# Changing a helical minibinder against a GntR-type protein

The target is an HTH gntR-type domain-containing protein, or possibly one domain of it: MIEYRIDKRSGVATYMQIIQQTRQALRLGLLVPGDRLPTAREVVEATAVNPNTVLKAYRELEREGLVEAKRGLGTFVRRSLATAQTAPGSPLRLELAAWMDRAHHAGLSREDVDALYGDVREERYPTGEGQF

The starting binder has 82 residues: SKKEDRKLRKKIRADIKEIRKKMKKYKDNEAIVGLGEYYIELLNGVLKNYSGKPAKIFYEILMKLFRKKLKELEERAAEEAQ

This is the structural model for those sequences.
Amino acid sequence: MIEYRIDKRSGVATYMQIIQQTRQALRLGLLVPGDRLPTAREVVEATAVNPNTVLKAYRELEREGLVEAKRGLGTFVRRSLATAQTAPGSPLRLELAAWMDRAHHAGLSREDVDALYGDVREERYPTGEGQF
Amino acid sequence: SKKEDRKLRKKIRADIKEIRKKMKKYKDNEAIVGLGEYYIELLNGVLKNYSGKPAKIFYEILMKLFRKKLKELEERAAEEAQ
């Protein structure tokens, strides 16, 4: 079951955070066709967001064809966004996992891993340069 | 080796055919059909993008996950028919 993590101080609307995290799970193959999304009540219990916010997010995901509400049964994944490069078991994913095992063995903390990853990512995938 | 790669590709194509047979058996079950299409696409991706040990490991993981999820969806379908 996907677990949403809401940051009310991020500046991103709460319903959009639910959409973004759902799309990320679909892109990574953590959600596959036939999987059930948590009910609005379950999401409210975990995150304290308004139930209408959850339903708004689910309606948008359904409009995009990614999920489908089945009356009396819940909301289910209809289509995945994962590819052979990002799905569980892909060689790229396994190489990253092996690297993280080595980083853990070398004594890097979670914060160290986040910093190193972010620096290398920016080097290879520069964002927004020159937009300001 | 090239011989081992040919054997692996043959196994992958055989499993794709078996997934299509399951989809036909469950043609009216959107979840099972959708699951089959998803894993066929990923398995075709293995054939297109990878070879050797990385391809074998990926294929084996994909089939394990497919069989586990297929069993779950088959059980759900059986319960709904009661």

The site is mostly loop. The binder's second and third helices lie across two stretches of the target, one around V32–D35 and the other from S80 to P91, with strand residues such as F76 nearby. All structures and effects on binding are presumably sensible estimates from a structure prediction model, and none has been measured.

## L73→V

Binder L73, in helix 3, packs on target G34. Valine is predicted to weaken binding. It only grazes G34, probably because it is too short, and binder E72 now sits near the like charge of target D35.

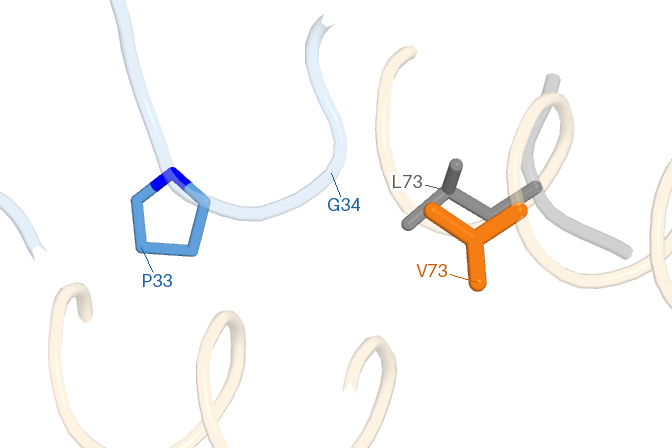
L73→V beside target P33 and G34, with the old side chain gray, the new one orange and the target blue. Dashes in these pictures mark polar contacts in a single prediction; the text goes by what most predictions agree on, which may be fewer bonds.

## A31→D

Binder A31, in helix 2, just brushes target P33 and G34. The change is predicted to be advantageous and becomes the running best. Aspartate packs on target G34 and forms salt bridges with K70 and R78, while binder E30 also pairs with R78. An acid seems to suit this basic patch.

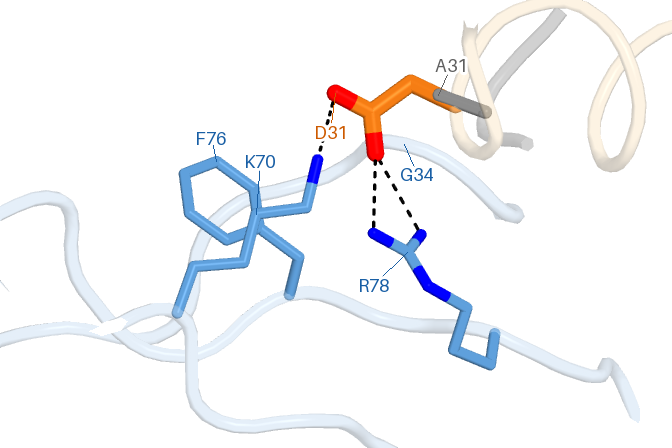
A31→D with target G34, K70, F76 and R78.

## L42→F/L73→A

Binder L42, in helix 2, rests on target T83 and A87, and binder L73 on target G34. The pair is predicted to be very damaging. Phenylalanine adds target A82 and A84, but alanine holds no steady contact, and binder Y50 loses its hydrogen bond to the target's A84 backbone. Either change could be responsible.

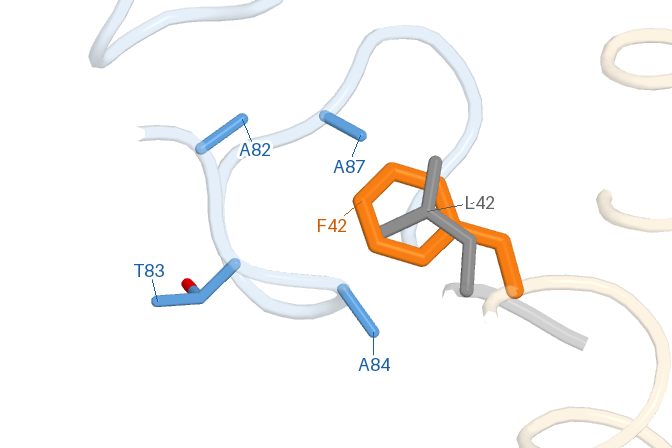
L42→F with target A82, T83, A84 and A87.

## Y38→H

Binder Y38, in helix 2, covers target V32, P33, S80 and A82. Histidine is predicted to be tolerated, without displacing the running best. It keeps all but A82, so a smaller ring apparently does much the same job.

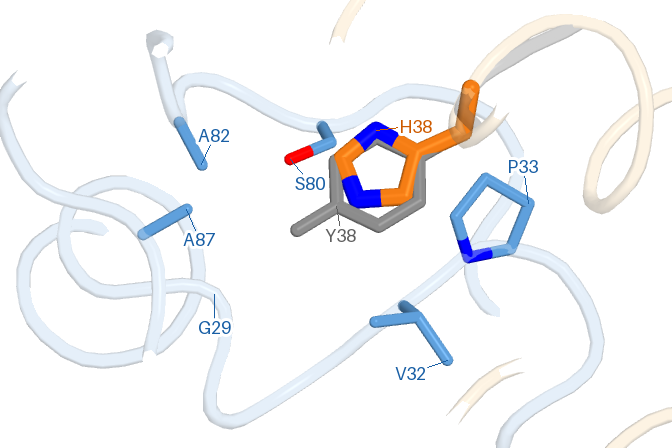
Y38→H with target V32, P33, S80 and A82.

## F58→Y

Binder F58, in helix 3, lies against target A84, A87 and G89–P91. This variant is predicted to weaken binding. Tyrosine hydrogen-bonds to the A84 backbone but leaves A87. Binder Y50 loses its own bond to A84, and binder P54 comes off target P91. Accommodating the hydroxyl may disturb the surrounding packing.

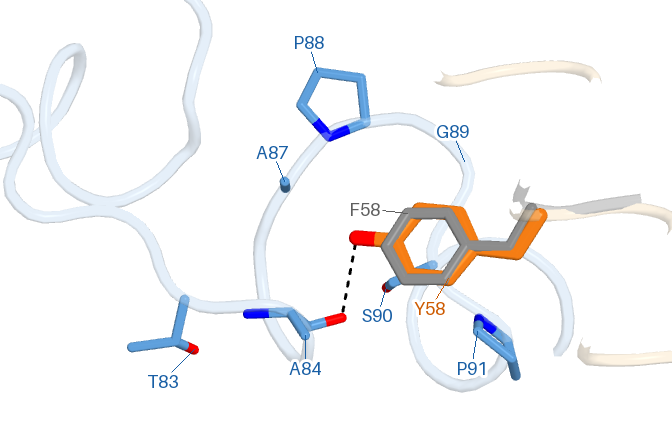
F58→Y with target A84 and A87–P91.

## L62→P/K69→V

In helix 3, binder L62 skims target P88, while binder K69 packs on target V32 and forms a salt bridge with D35. Together the changes are predicted to be severely harmful, and the binder has no reliable placement. Proline could break the helix and valine removes the charge, but the two effects cannot be separated.

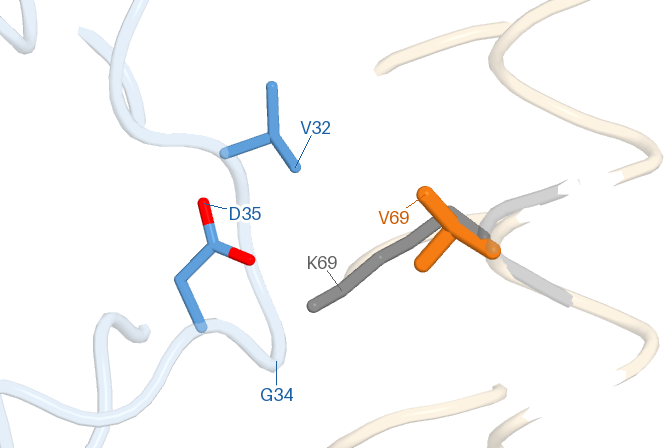
K69→V, laid onto the earlier design's pose, with target V32, G34 and D35.

## G34→L

The binder's own G34, in helix 2, makes only glancing contact with target P33. Leucine is predicted to strengthen binding and joins D31 in the running best. It packs on target P33 and R78, plausibly filling space that glycine left empty. Leucine also generally favors a helix more than glycine does.

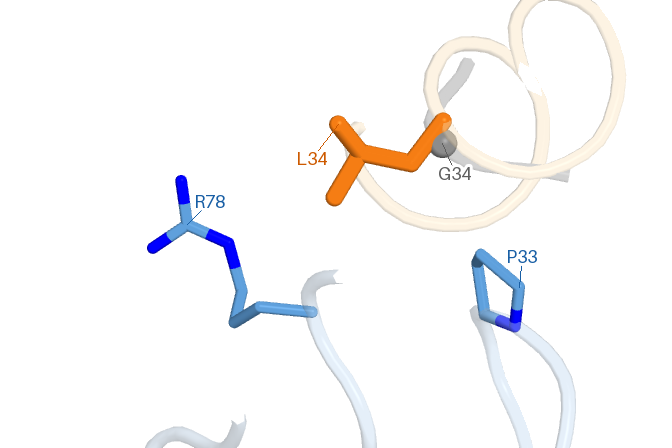
Binder G34→L with target P33 and R78.

## E30→D/F58→Q

Binder E30, in helix 2, pairs with target R78 but also lies near the acidic E68. Binder F58 packs on the target loop from A84 to P91. This combination is predicted to be helpful, and both changes are carried forward.

D30 has no lasting target contact. Q58 hydrogen-bonds to the target backbone at A84 and P88, which suits an amide's ability to both donate and accept. Binder N49 gains a hydrogen bond to target Q85 and binder I61 reaches P88, though binder Y50 loses its bond to A84. The benefit could come from the new bonds, from less repulsion at E68, or from both.

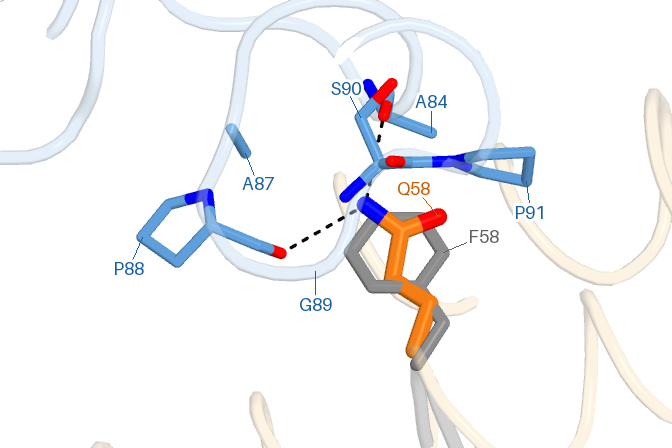
F58→Q with target A84 and A87–P91.

## K69→E

Binder K69 lies on target V32, G34 and D35, making a salt bridge with the last. Reversing its charge is predicted to weaken binding greatly. Glutamate still packs on V32 but now faces D35 with a like charge, so attraction has probably become repulsion.

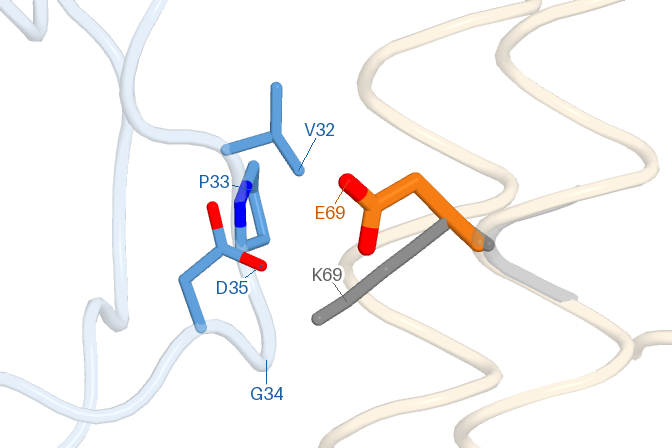
K69→E with target V32–D35.

## Q58→Y/L73→S

Binder Q58 bonds to the target backbone at A84 and P88, and binder L73 packs on target G34. The prediction is that the pair is highly damaging. Tyrosine keeps only the A84 bond, and serine makes no steady contact. Binder N49 loses target Q85, and binder I61 and L65 lose P88. Both positions have fared badly with similar single changes, so both may contribute.

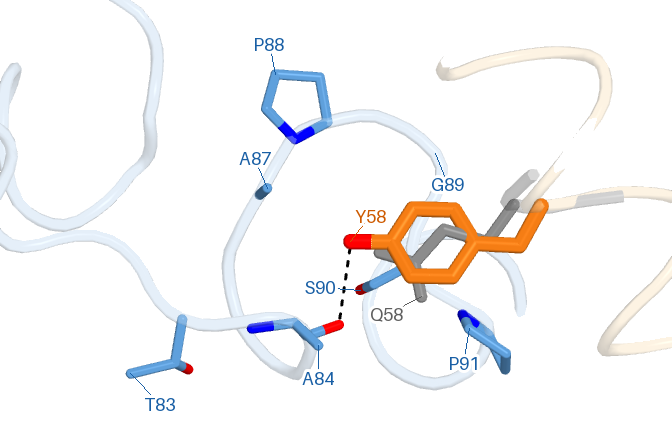
Q58→Y with target A84 and A87–P91.

## N49→T/P54→Q

Binder N49, in helix 2, hydrogen-bonds to target Q85, and binder P54, in helix 3, sits on target P91. The changes are predicted to be harmless but bring no clear gain, and neither is kept. Threonine packs on Q85 and glutamine on P91, suggesting some freedom at this end of the interface.

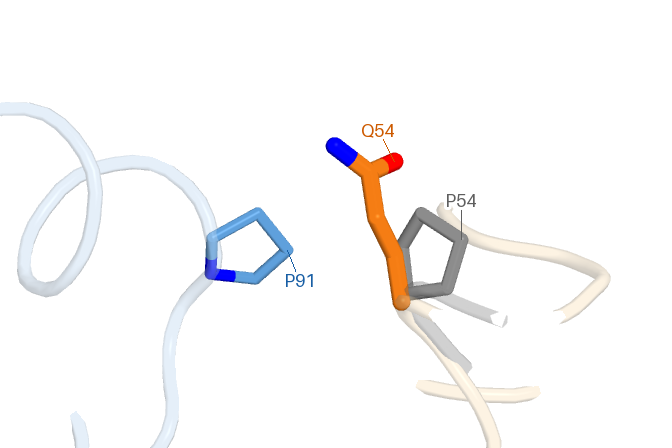
P54→Q with target P91.

## I57→L

Binder I57, in helix 3, scarcely reaches target L94. Leucine is predicted to leave binding about the same, so the running best stands. It does pack on L94, but this contact seems to add little.

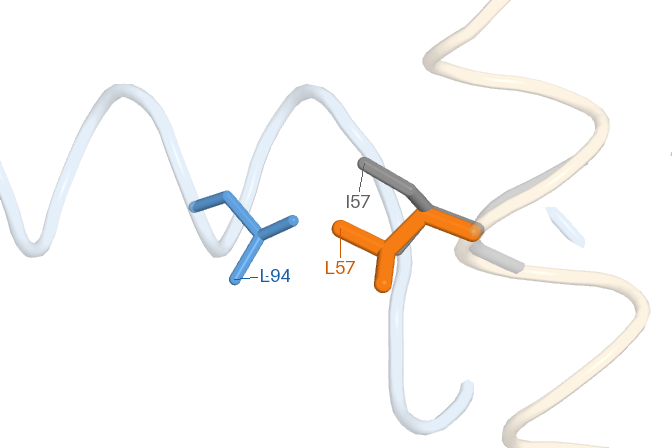
I57→L with target L94.

## P54→K

Binder P54 packs on target P91. Lysine is predicted to be tolerated and is not adopted. It keeps P91 and adds a salt bridge to target E95, while binder D31 regains one with R78. The contacts do not explain why no benefit follows.

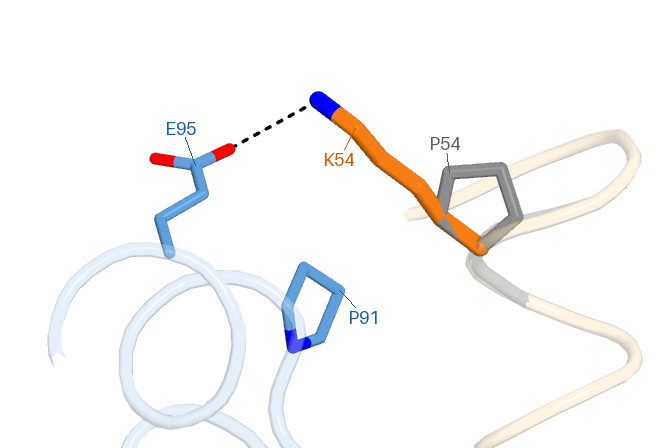
P54→K with target P91 and E95.

## L34→W/Y38→V

Binder L34 rests on target P33 and R78, and binder Y38, one turn along, covers target V32, P33, S80 and A82. Changing both is predicted to be very harmful, leaving no dependable model of the complex. Tryptophan may be too bulky, or valine too small to replace a ring.

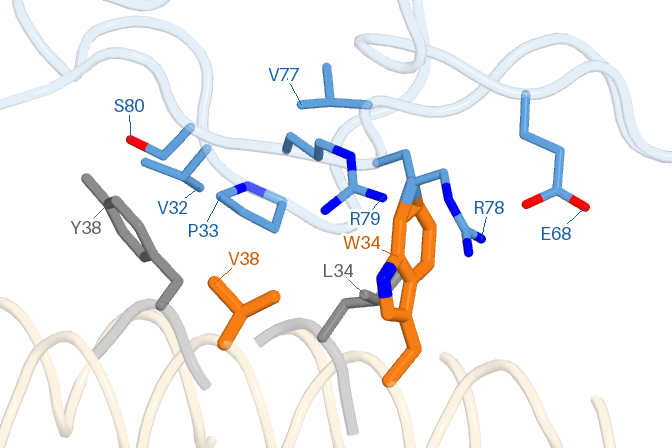
L34→W/Y38→V with target V32, P33, E68 and V77–S80.

## L34→R/P54→A

Here binder L34, on target P33 and R78, changes along with binder P54, on target P91. The predicted effect is neutral, and the running best is retained. Both new residues preserve the packing. Arginine gains a salt bridge with target E68 but approaches the positive R78, and these effects may cancel.

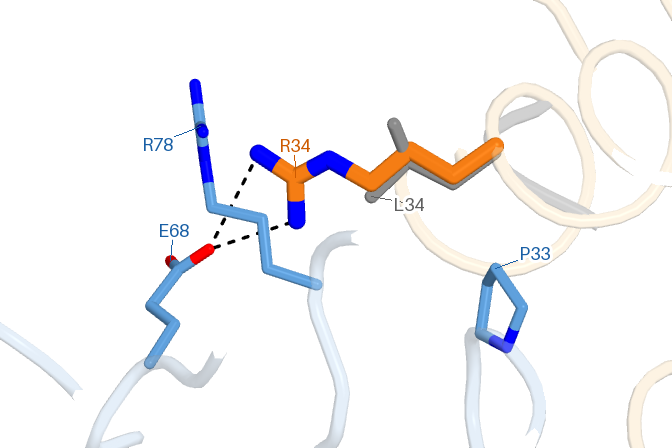
L34→R with target P33, E68 and R78.

## Y50→N/R76→L

Binder Y50, in a loop, packs on target A84 and P91. Binder R76, in helix 3, packs on target F76 and hydrogen-bonds to the target's G34 backbone. The variant is predicted to be damaging. Asparagine keeps only P91, and leucine has no stable contact. Binder N49 also loses target Q85, and binder L73 loses target G34. Losses at either end of the interface could account for the result.

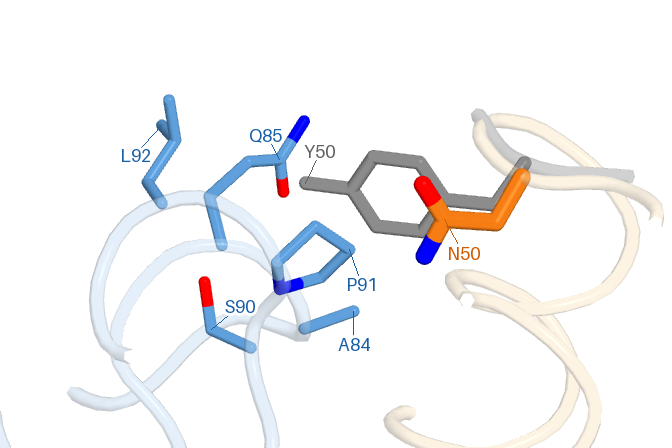
Y50→N with target A84, Q85 and S90–L92.

## L42→K

Binder L42 packs on target T83 and A87. Lysine is predicted to weaken binding sharply, and no trustworthy binding arrangement emerges. A likely reason is that a charge is costly to bury against these small, uncharged residues.

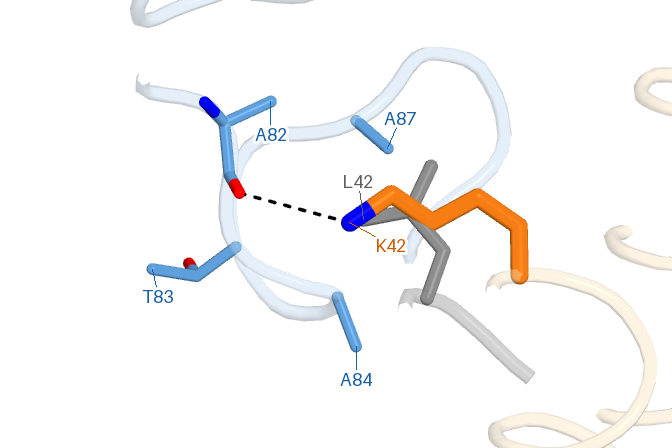
L42→K with target A82, T83, A84 and A87.

## L34→Y

Binder L34 lies against target P33 and R78. Tyrosine is predicted to be harmless, though no clear advance, and is not kept. It maintains both contacts and hydrogen-bonds to R78. Binder L35 reaches target P33, but binder D30 nears the acidic target E68. As with arginine, retaining the packing seems to count for more than adding a polar bond.

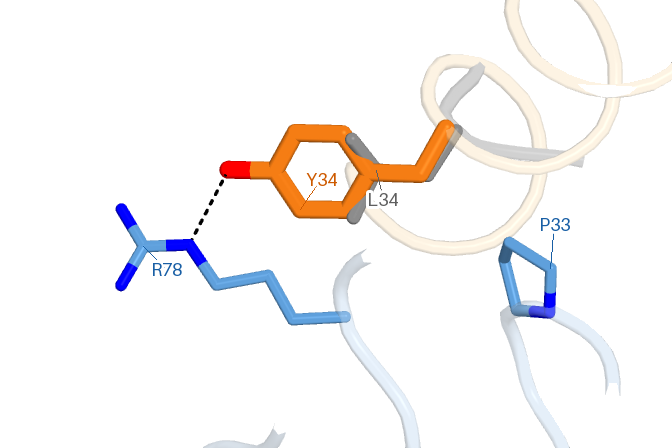
L34→Y with target P33 and R78.

## The resulting design

The best design overall carries E30→D/A31→D/G34→L/F58→Q. It is predicted to bind far more strongly than the start, and its interface is modelled with confidence.

Its sequence is: SKKEDRKLRKKIRADIKEIRKKMKKYKDNDDIVLLGEYYIELLNGVLKNYSGKPAKIQYEILMKLFRKKLKELEERAAEEAQ

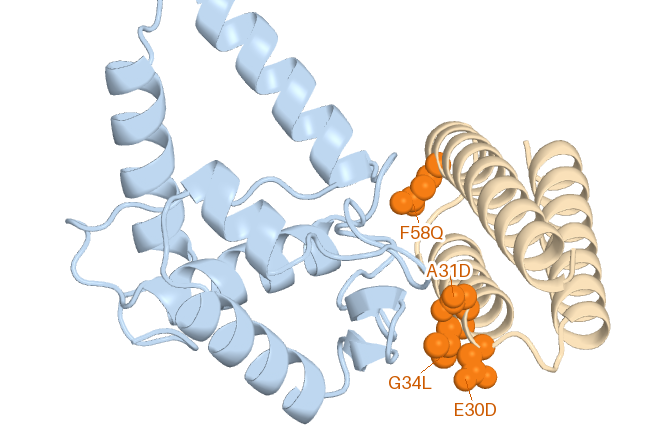
The final complex, with the target pale blue, the binder pale orange and the side chains that differ from the start as orange spheres.

## What this target wants

Around the target's V32–D35 loop, the predictions favor matched charges and side chains long enough to pack. That means an acid at binder position 31 facing target K70, a lysine at binder 69 facing target D35, and leucine at binder 73 reaching target G34. Binder 34 should cover target P33 and R78, as leucine and tyrosine do, and binder 38 works with a tyrosine or histidine ring.

Along the target's T83–P91 stretch, they favor leucine at binder 42 and, in combination with D30, glutamine at binder 58 to bond with the backbone. Binder Y50 and R76 are worth keeping, although they were only changed together. Binder positions 49, 54 and 57 appear more permissive.

The predictions argue against an acid at binder 69, lysine at 42, tyrosine at 58 and shorter side chains at 73. Proline within helix 3 at position 62 and the W34/V38 pair are also suspect, though the individual changes were not isolated.